The target was Adrenodoxin homolog, mitochondrial, from Agaricomycetes.

Target sequence: MAPCTTASSSSCIRSIHSTAVPRHGSITRPKPGTGIKLHFKDSKGAPIKTVEVNEGDDILSIAHEHDIDLEGACEGSVACSTCHVILSQEHYDLLPEPEDDENDMLDMAFGLTDTSRLGCQVKITRELNGMTATLPSATRNMFVDGKKSTHH

Starting binder sequence: DRKERFRRRMYYHFNYLYQILYERIYNAYRAGASRRELRELRYRYERILEKARERFEKALEKL

Modelled complex:
């Protein structure tokens, strides 16, 4: 792949469509230093990655853009619970109440907590800056097909 | 190809969700739920999963 350089432009705008599996909406990354910070942690509390995101991005799209292992099997259609994330309490309290469909799917999530949401339903706002999204522990049966190698 | 991967992935996830439904019905039975209560619980979960399947089918059509 040719390097993405156009003269002094720092914008790397490519019309290259993402892979054959567009996730819950393609997103772009903000210019470094200008975005909203989101911290991802694994189920053991270890930091995975801190990313900068744009207002309006949802956590599932963000995770996929940054290669964070959040499944999202239904691609944001609220037909599964595999985009389940556990949020910091202070930021969870800032979110609007989940709709009934989200609550129904959350009820079936493994490792449900009091601050759990479906990541595809959480859209980032400026007041969520610094939020932590923790991935639940892997389910024991959900990786049969998910471990298929993702060759480039 | 992309649609087929999505179908296969969701096939496994719906099977998992049905397993949860059956486990919850069984647990309610062991806890002494009446036949009426078990029917209402099953109906509620089946309706939830039916609506989820409809949302999946709509998403599949967009691919």
């Amino acid at each position: 792949m040719a390097p993405c350089t156009t003269a002094s432009s720092s914008s790397c705008i490519r019309s290259i469509h993402s892979t054959a599996v567009p996730r819950h909406g393609s997103i772009t990354r903000p210019k470094p230093g200008t975005g909203i910070k989101l911290h991802f942690k694994d189920s053991k509390g270890a930091p995975i990655k801190t990313v900068e995101v744009n207002e309006g991005d949802d956590i599932l799209s963000i995770a996929h853009e940054h290669d964070i292992d959040l499944e999202g099997a239904c691609e944001g259609s609220v037909a599964c619970s595999t985009c389940h994330v556990i949020l910091s309490q202070e930021h969870y309290d800032l979110l609007p109440e989940p709709e009934d469909d989200e609550n129904d799917m959350l009820d079936m999530a493994f490792g449900l907590t009091d601050t759990s949401r479906l990541g595809c339903q959480v859209k980032i706002t400026r007041e969520l800056n610094g939020m932590t999204a923790t991935l639940p522990s892997a389910t024991r049966n959900m990786f049969v097909d998910g471990k298929k190698s993702t060759h480039h | 190809d992309r649609k087929e991967r999505f179908r296969r992935r969701m096939y496994y996830h719906f099977n998992y969700l049905y397993q949860i439904l059956y486990e919850r019905i069984y647990n309610a039975y062991r806890a002494g739920a009446s036949r009426r209560e078990l029917r209402e619980l099953r109906y509620r979960y089946e309706r939830i999963l039916e609506k989820a399947r409809e949302r999946f089918e709509k998403a599949l059509e967009k691919l």

All structures and effects described here were computed, with each outcome decided by a prediction rather than by an assay.

## Step 1: R55Y

R55Y was predicted to impair binding severely. In the starting design, R55 on the binder's second helix hydrogen-bonded to the backbone of target V78, lay against V78 and D101, and formed a salt bridge with D101. The tyrosine variant could not be placed on the target with confidence. A rigid, neutral ring cannot supply that salt bridge and may have fitted poorly where the flexible arginine had been. The starting design remained the current lead.

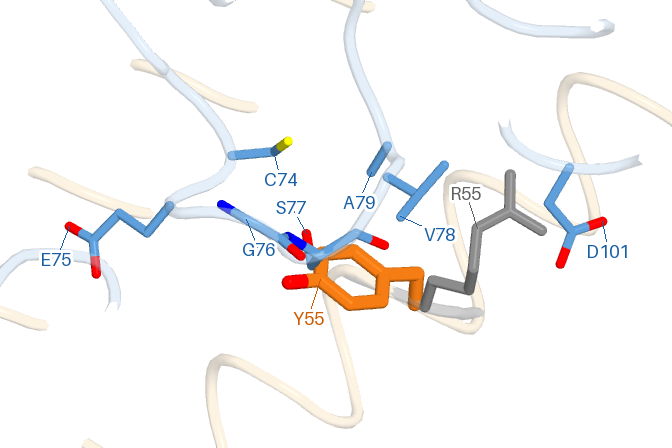
R55Y laid onto the earlier design's pose near target V78, A79 and D101, with the old side chain in gray, the new one in orange and target residues in blue. These views use one predicted model apiece and draw its polar contacts as dashes; the text follows the consensus of the predictions, so the two can differ.

## Step 2: L49I

With L49I, predicted affinity increased. Both leucine and isoleucine at this second-helix position packed against target M108, while nearby binder R44 gained a salt bridge with target D107. Isoleucine keeps the hydrophobic character but branches closer to the backbone, which may have seated the helix better against the methionine. The variant became the current lead.

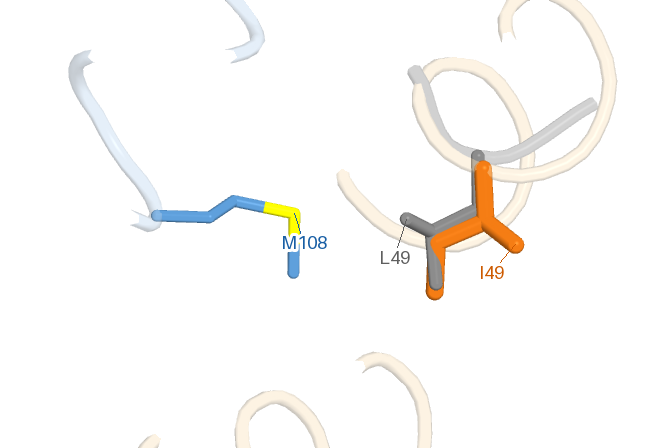
L49I beside target M108, with the old binder laid onto the new pose.

## Step 3: F14Q+I48V+K62R

F14Q+I48V+K62R came out far behind in the prediction. In the current lead, binder F14 only grazed target A79, I48 packed against target D104, and K62 had no lasting contact. No reliable pose emerged for the variant. Making position 14 polar or shortening position 48 could each have weakened packing, but the three mutations arrived together and none could be singled out. All were dropped.

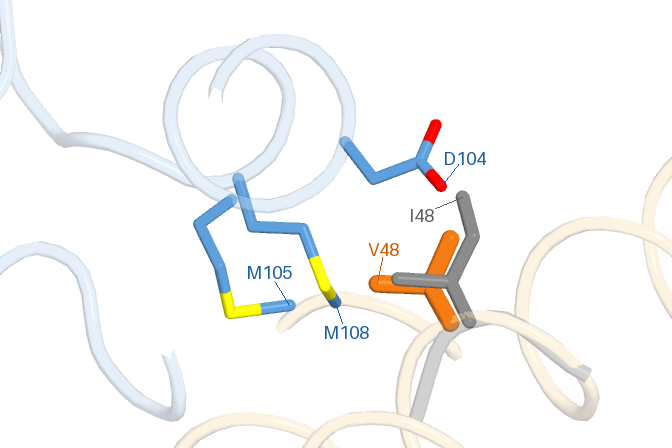
I48V laid onto the earlier design's pose, with target D104, M105 and M108.

## Step 4: R9G

The predicted effect of R9G was strongly negative. R9, on the binder's first helix, had hydrogen-bonded to the backbone of target A73, packed against A73 and F143, and paired with the charge of E75. Glycine kept none of this, and the binder moved on the target. The loss of a side chain serving both polar and packing roles was the likely cause, perhaps compounded by glycine's tendency to loosen helices. R9 was retained.

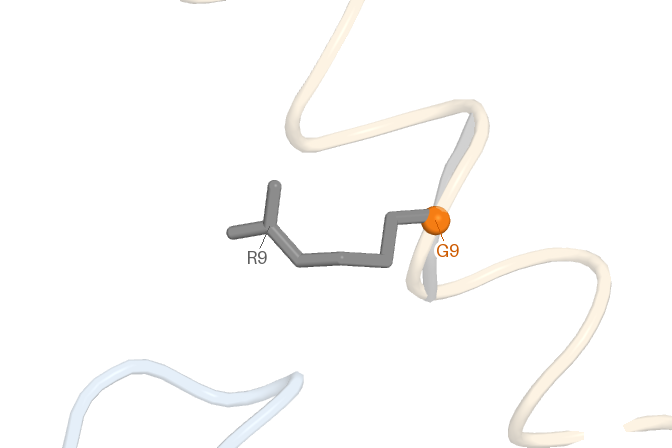
R9G with the old binder laid onto the new pose, where no target residue is close enough to be drawn.

## Step 5: E61M

E61M left predicted binding essentially unchanged. Position 61 lay near the end of the binder's second helix, and neither glutamate nor methionine made a steady contact there. A hydrophobic side chain presumably had little to offer without a surface to cover. The mutation was not carried forward.

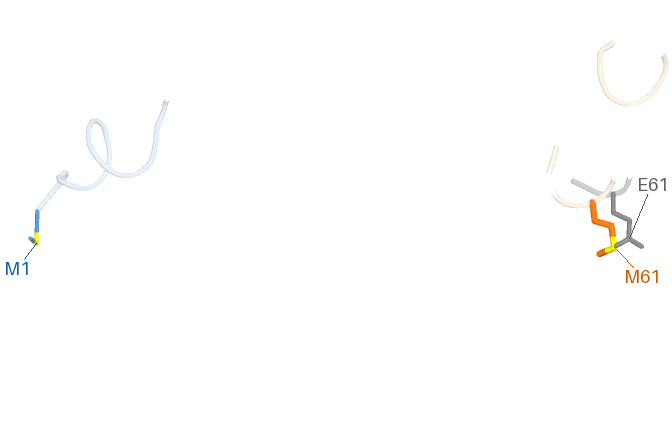
E61M shown with target M1.

## Step 6: F14L

The F14L variant was expected to be a much weaker binder. The phenylalanine had only brushed target A79, and leucine made no consistent contact, but the whole pose changed. Binder R9 lost its packing on target A73, and M10 lost both A73 and C74, while binder F56 moved against C74 and A79.

F14 may therefore have acted indirectly, supporting the arrangement of the helices that faced this target loop. That reading was also compatible with step 3, although F14Q was not tested alone. The phenylalanine stayed.

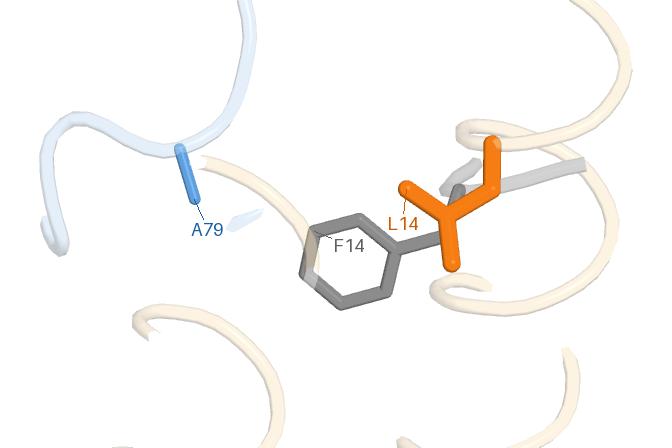
F14L next to target A79.

## Step 7: H13E

H13E was predicted to improve binding. In the current lead, H13 on the first helix packed against target C80. Glutamate preserved that contact and added a salt bridge with target R140 as the pose shifted.

The change had apparent costs, since E13 sat near the like charge of target E71 and the bridge from binder R44 to target D107 disappeared. The pairing with R140 seemed to outweigh them. Although many target residues at this site were acidic, a negative side chain could be useful where a positive partner was within reach. This variant took over as the current lead.

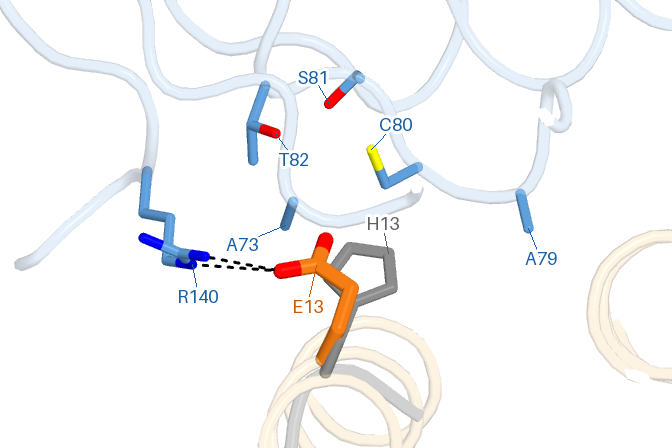
H13E among target A73, C80, T82 and R140, with the old binder laid onto the new pose.

## Step 8: Q19D

Q19D came out about level in the prediction. Q19, on the first helix, had lightly touched target V144 and D145, and the shorter aspartate only skimmed V144. Such marginal contacts probably contributed little, and the new negative charge found no partner. The current lead kept Q19.

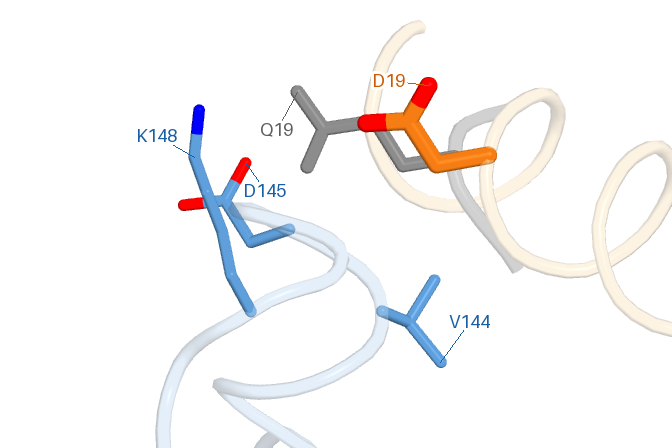
Q19D near target V144, D145 and K148.

## Step 9: E23Y

Predicted affinity decreased sharply with E23Y. Neither residue at this first-helix position held a steady contact with the target. Elsewhere, binder M10 lost its packing on target A73 and binder I49 lost target M108, so both the loop and the helical part of the site were affected. The contacts did not explain how the tyrosine caused this. It was discarded.

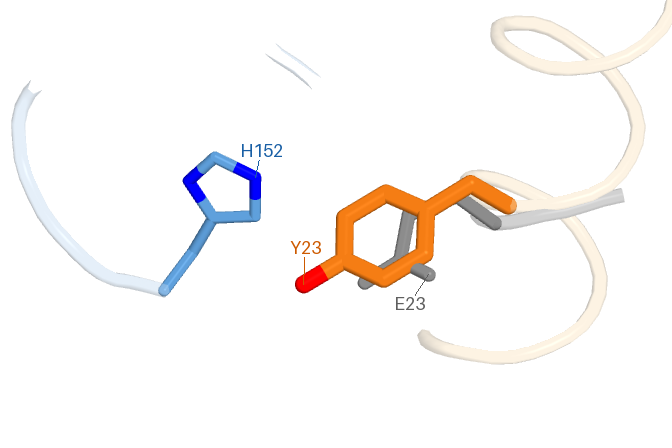
E23Y shown with target H152, the old binder laid onto the new pose.

## Step 10: K51H

K51H had a large negative effect on predicted binding. K51, on the second helix, formed a salt bridge with target D104 in the current lead, whereas histidine made no stable contact. Being shorter and mostly uncharged at neutral pH, histidine was probably a poor partner for the aspartate. The bridge between binder R44 and target D107 returned but did not compensate, and lysine was kept.

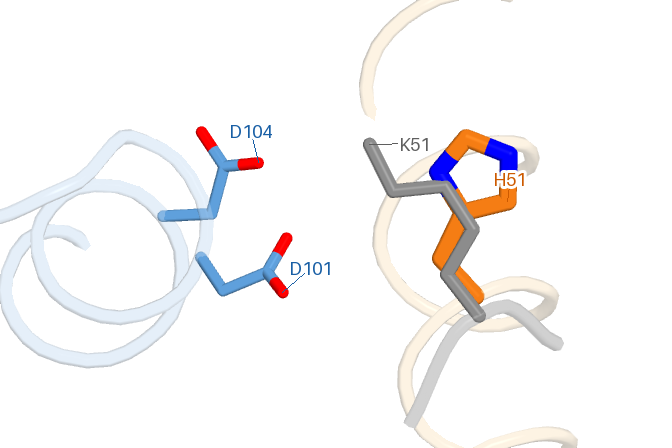
K51H beside target D101 and D104.

## Step 11: F6W+Y16H+F56W

F6W+Y16H+F56W was expected to bind far more weakly. Locally, little seemed amiss. Like F6, W6 packed against target C74 and E75. Like Y16, H16 lay on target R140 and hydrogen-bonded to the backbone of N141. W56 went well beyond F56's light touch on target S77 and A79, packing against A73, C74 and A79 and hydrogen-bonding to the A79 backbone.

The pose shifted, however. Binder R44 gained a bridge to target D107 and R55 gained packing on A79, but binder R2 lost its bridge to E75 and M10 lost A73 and C74. As in step 6, position 56 advanced onto the loop while M10 retreated, suggesting that the new contacts displaced more useful ones. No single mutation could be blamed, and none was kept.

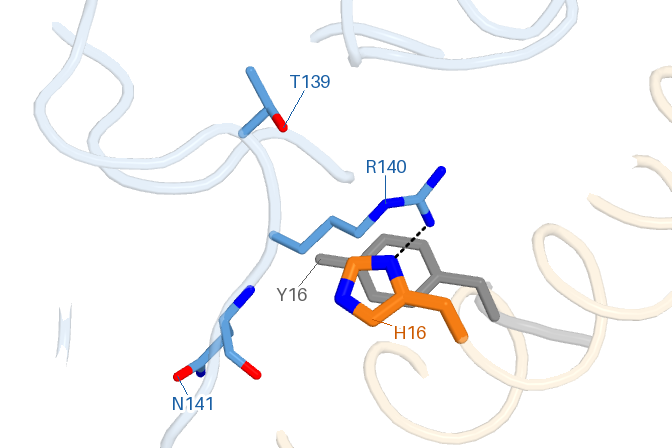
Y16H with target T139, R140 and N141.

## Step 12: F6N

F6N came out behind in the prediction. The ring of F6, early in the first helix, had covered target C74 and E75, while the small, polar asparagine rested against A73 in an altered pose. Binder R9 gave up its hydrogen bond to the A73 backbone and its bridge to E75, turning to target T82 and a bridge with E71. Binder M10 also lost target A79. The phenyl ring appeared to help hold its neighbors in register with the loop, and it was retained.

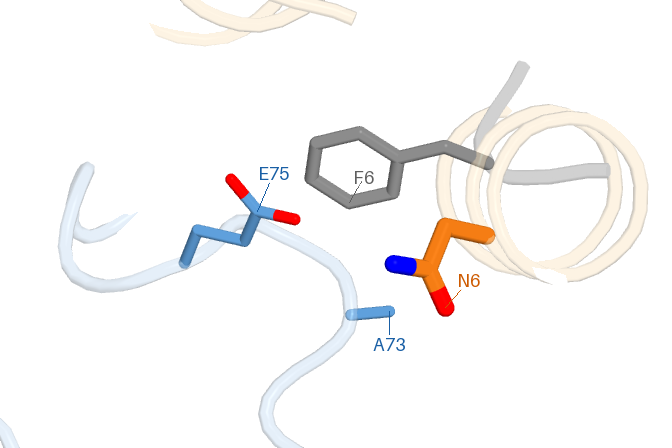
F6N near target A73 and E75, with the old binder laid onto the new pose.

## Step 13: A52E

For A52E, the predicted effect was strongly negative. The methyl group of A52 on the second helix had nestled against target A79 and M105, and with glutamate there was no dependable model of the complex. A longer, charged side chain probably could not fit this close, nonpolar contact, where it would also have had to shed water without a countercharge. Alanine remained.

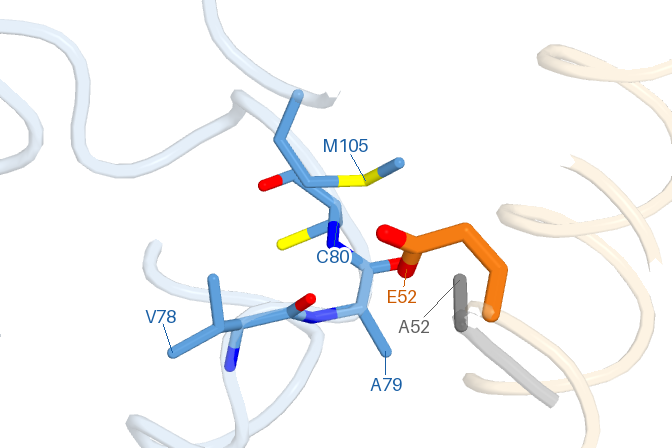
A52E laid onto the earlier design's pose among target V78, A79, C80 and M105.

## Step 14: R55A

R55A lowered predicted affinity. Alanine made only glancing contact with target S77, giving up arginine's hydrogen bond to the V78 backbone, its packing on V78 and D101, and its bridge to D101. Binder M10 also came away from target A73, and I49 from M108.

Both replacements at position 55 had removed the charged, hydrogen-bonding group, which suggested that it mattered. The larger penalty in step 1 may have reflected added crowding by tyrosine, though the two were tested on different leads. R55 stayed in place.

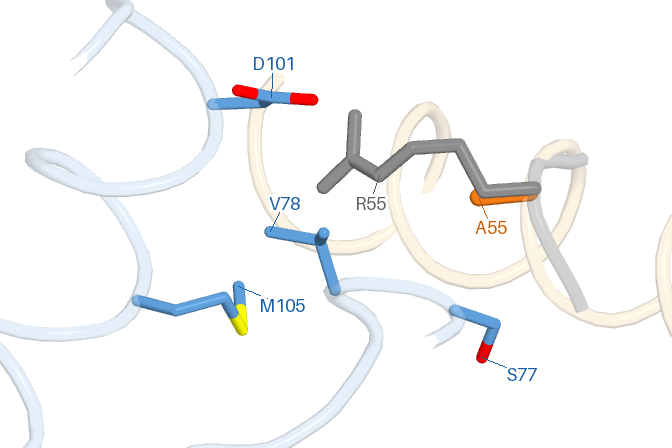
R55A with target S77, V78, D101 and M105.

## Step 15: K51G

K51G was predicted to impair binding greatly. Glycine could not replace the lysine's salt bridge with target D104. The binder shifted, losing the hydrogen bond from its Y45 to target D107 and the packing of I49 on M108. Glycine may have weakened the helix, but histidine had also fared badly here, so the missing bridge was the simplest shared explanation. The current lead was unchanged.

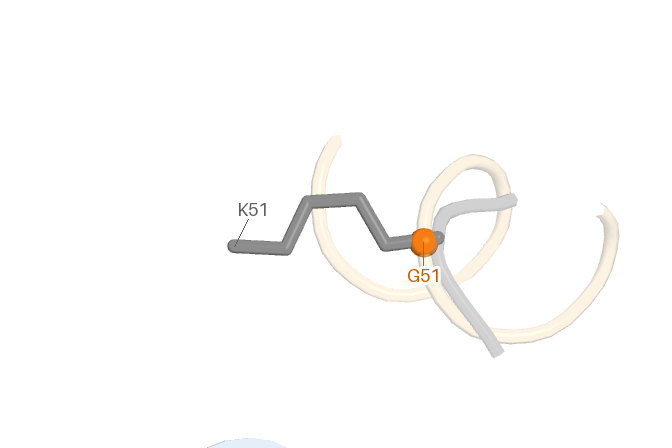
K51G with the old binder laid onto the new pose and no target residue near enough to be drawn.

## Step 16: Y26Q

Y26Q made no appreciable difference to predicted binding. Neither side chain at this first-helix position engaged the target steadily, and the aromatic ring seemed dispensable to the interface. The mutation was not adopted.

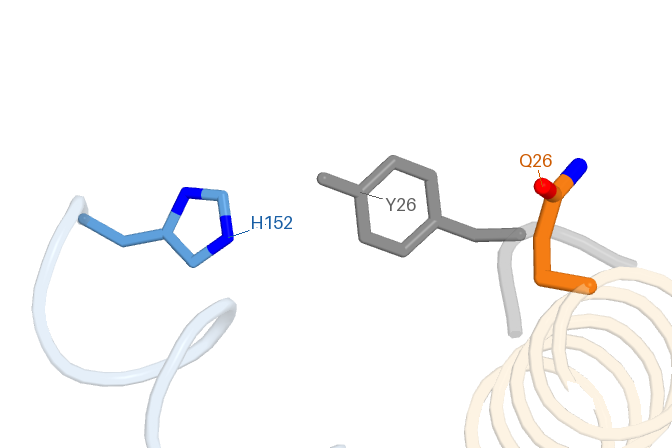
Y26Q shown with target H152.

## Step 17: D1S+I20T+R24F

D1S+I20T+R24F came out ahead in the prediction. Position 1 stayed clear of the target as either residue, and T20 packed against target M108 as I20 had. R24 had formed a salt bridge with target D107 and a hydrogen bond to its backbone, whereas F24 packed against M108. Binder L17 gained contact with target M105, and R44 bridged to D107 as binder Y45 lost its hydrogen bond there.

Aromatic rings pack well against methionine, so a plausible reading was that the binder enclosed M108 better while R44 took over the charge pairing. The mutations were not tested separately, so the gain belonged to the set. All three entered the current lead.

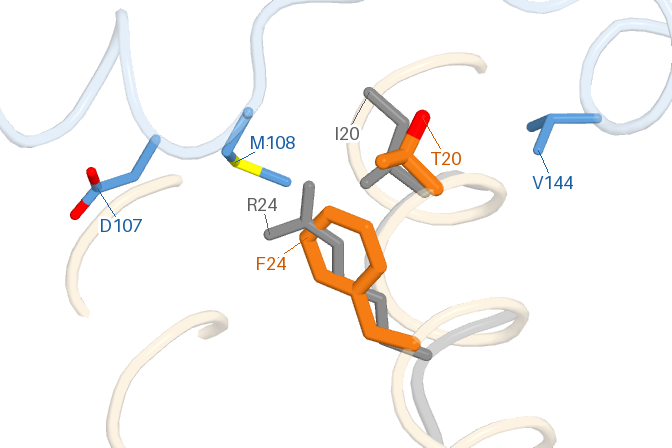
R24F and I20T with target D107, M108 and V144.

## Step 18: F6H

With F6H, predicted affinity fell steeply. Histidine still touched target E75 but lost phenylalanine's contact with C74. The hydrogen bonds from binder R9 to the target A73 backbone and from Y16 to the N141 backbone disappeared, as did the packing of L17 on M105. Histidine and asparagine had both lost C74 and disturbed R9, suggesting that this spot needed a nonpolar face that a smaller, polar ring could not provide. F6 was kept.

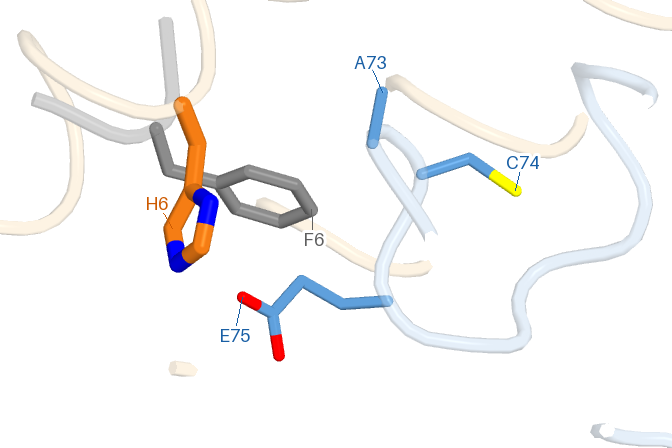
F6H beside target A73, C74 and E75.

## The final design and the target's preferences

The best design was the lead from step 17, carrying D1S+H13E+I20T+R24F+L49I. It was expected to be a much stronger binder than the starting design, and its interface was modelled with confidence.

Final binder sequence: SRKERFRRRMYYEFNYLYQTLYEFIYNAYRAGASRRELRELRYRYERIIEKARERFEKALEKL

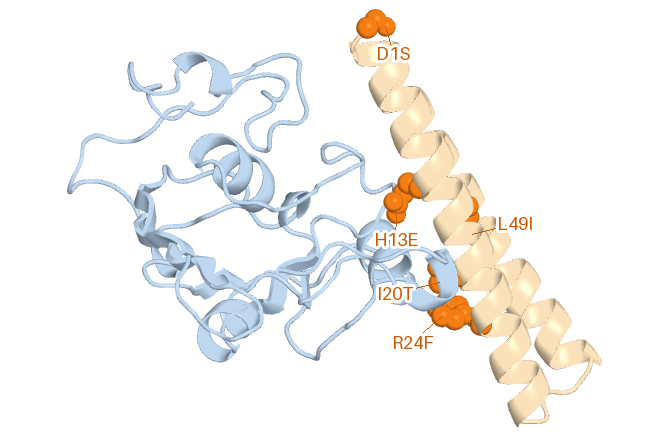
The final complex, with the target in pale blue, the binder in pale orange and side chains that differ from the start as orange spheres.

Along the target loop from A73 to C80, the predictions favored nonpolar packing by binder F6 and M10, with R9 bonding to the A73 backbone and joining R2 in pairing with E75. Phenylalanine was also preferred at position 14, apparently as indirect support. Beside the loop, they favored an acidic residue at position 13 for target R140, while binder Y16 packed on R140 and bonded to the N141 backbone.

On the target's helix, the favored design surrounded M105 and M108 with binder L17, T20, F24, Y45 and I49, with a small alanine at position 52 against A79 and M105. Long, positive side chains met the neighboring aspartates: R55 for D101, K51 for D104 and, less consistently, R44 for D107.

Changes at positions 19, 26 and 61 made little difference. The predictions favored keeping the charges at 9, 51 and 55, and avoiding small polar residues at 6, leucine at 14, tyrosine at 23, glutamate at 52, and new contacts that came at the expense of M10's hold on the target loop.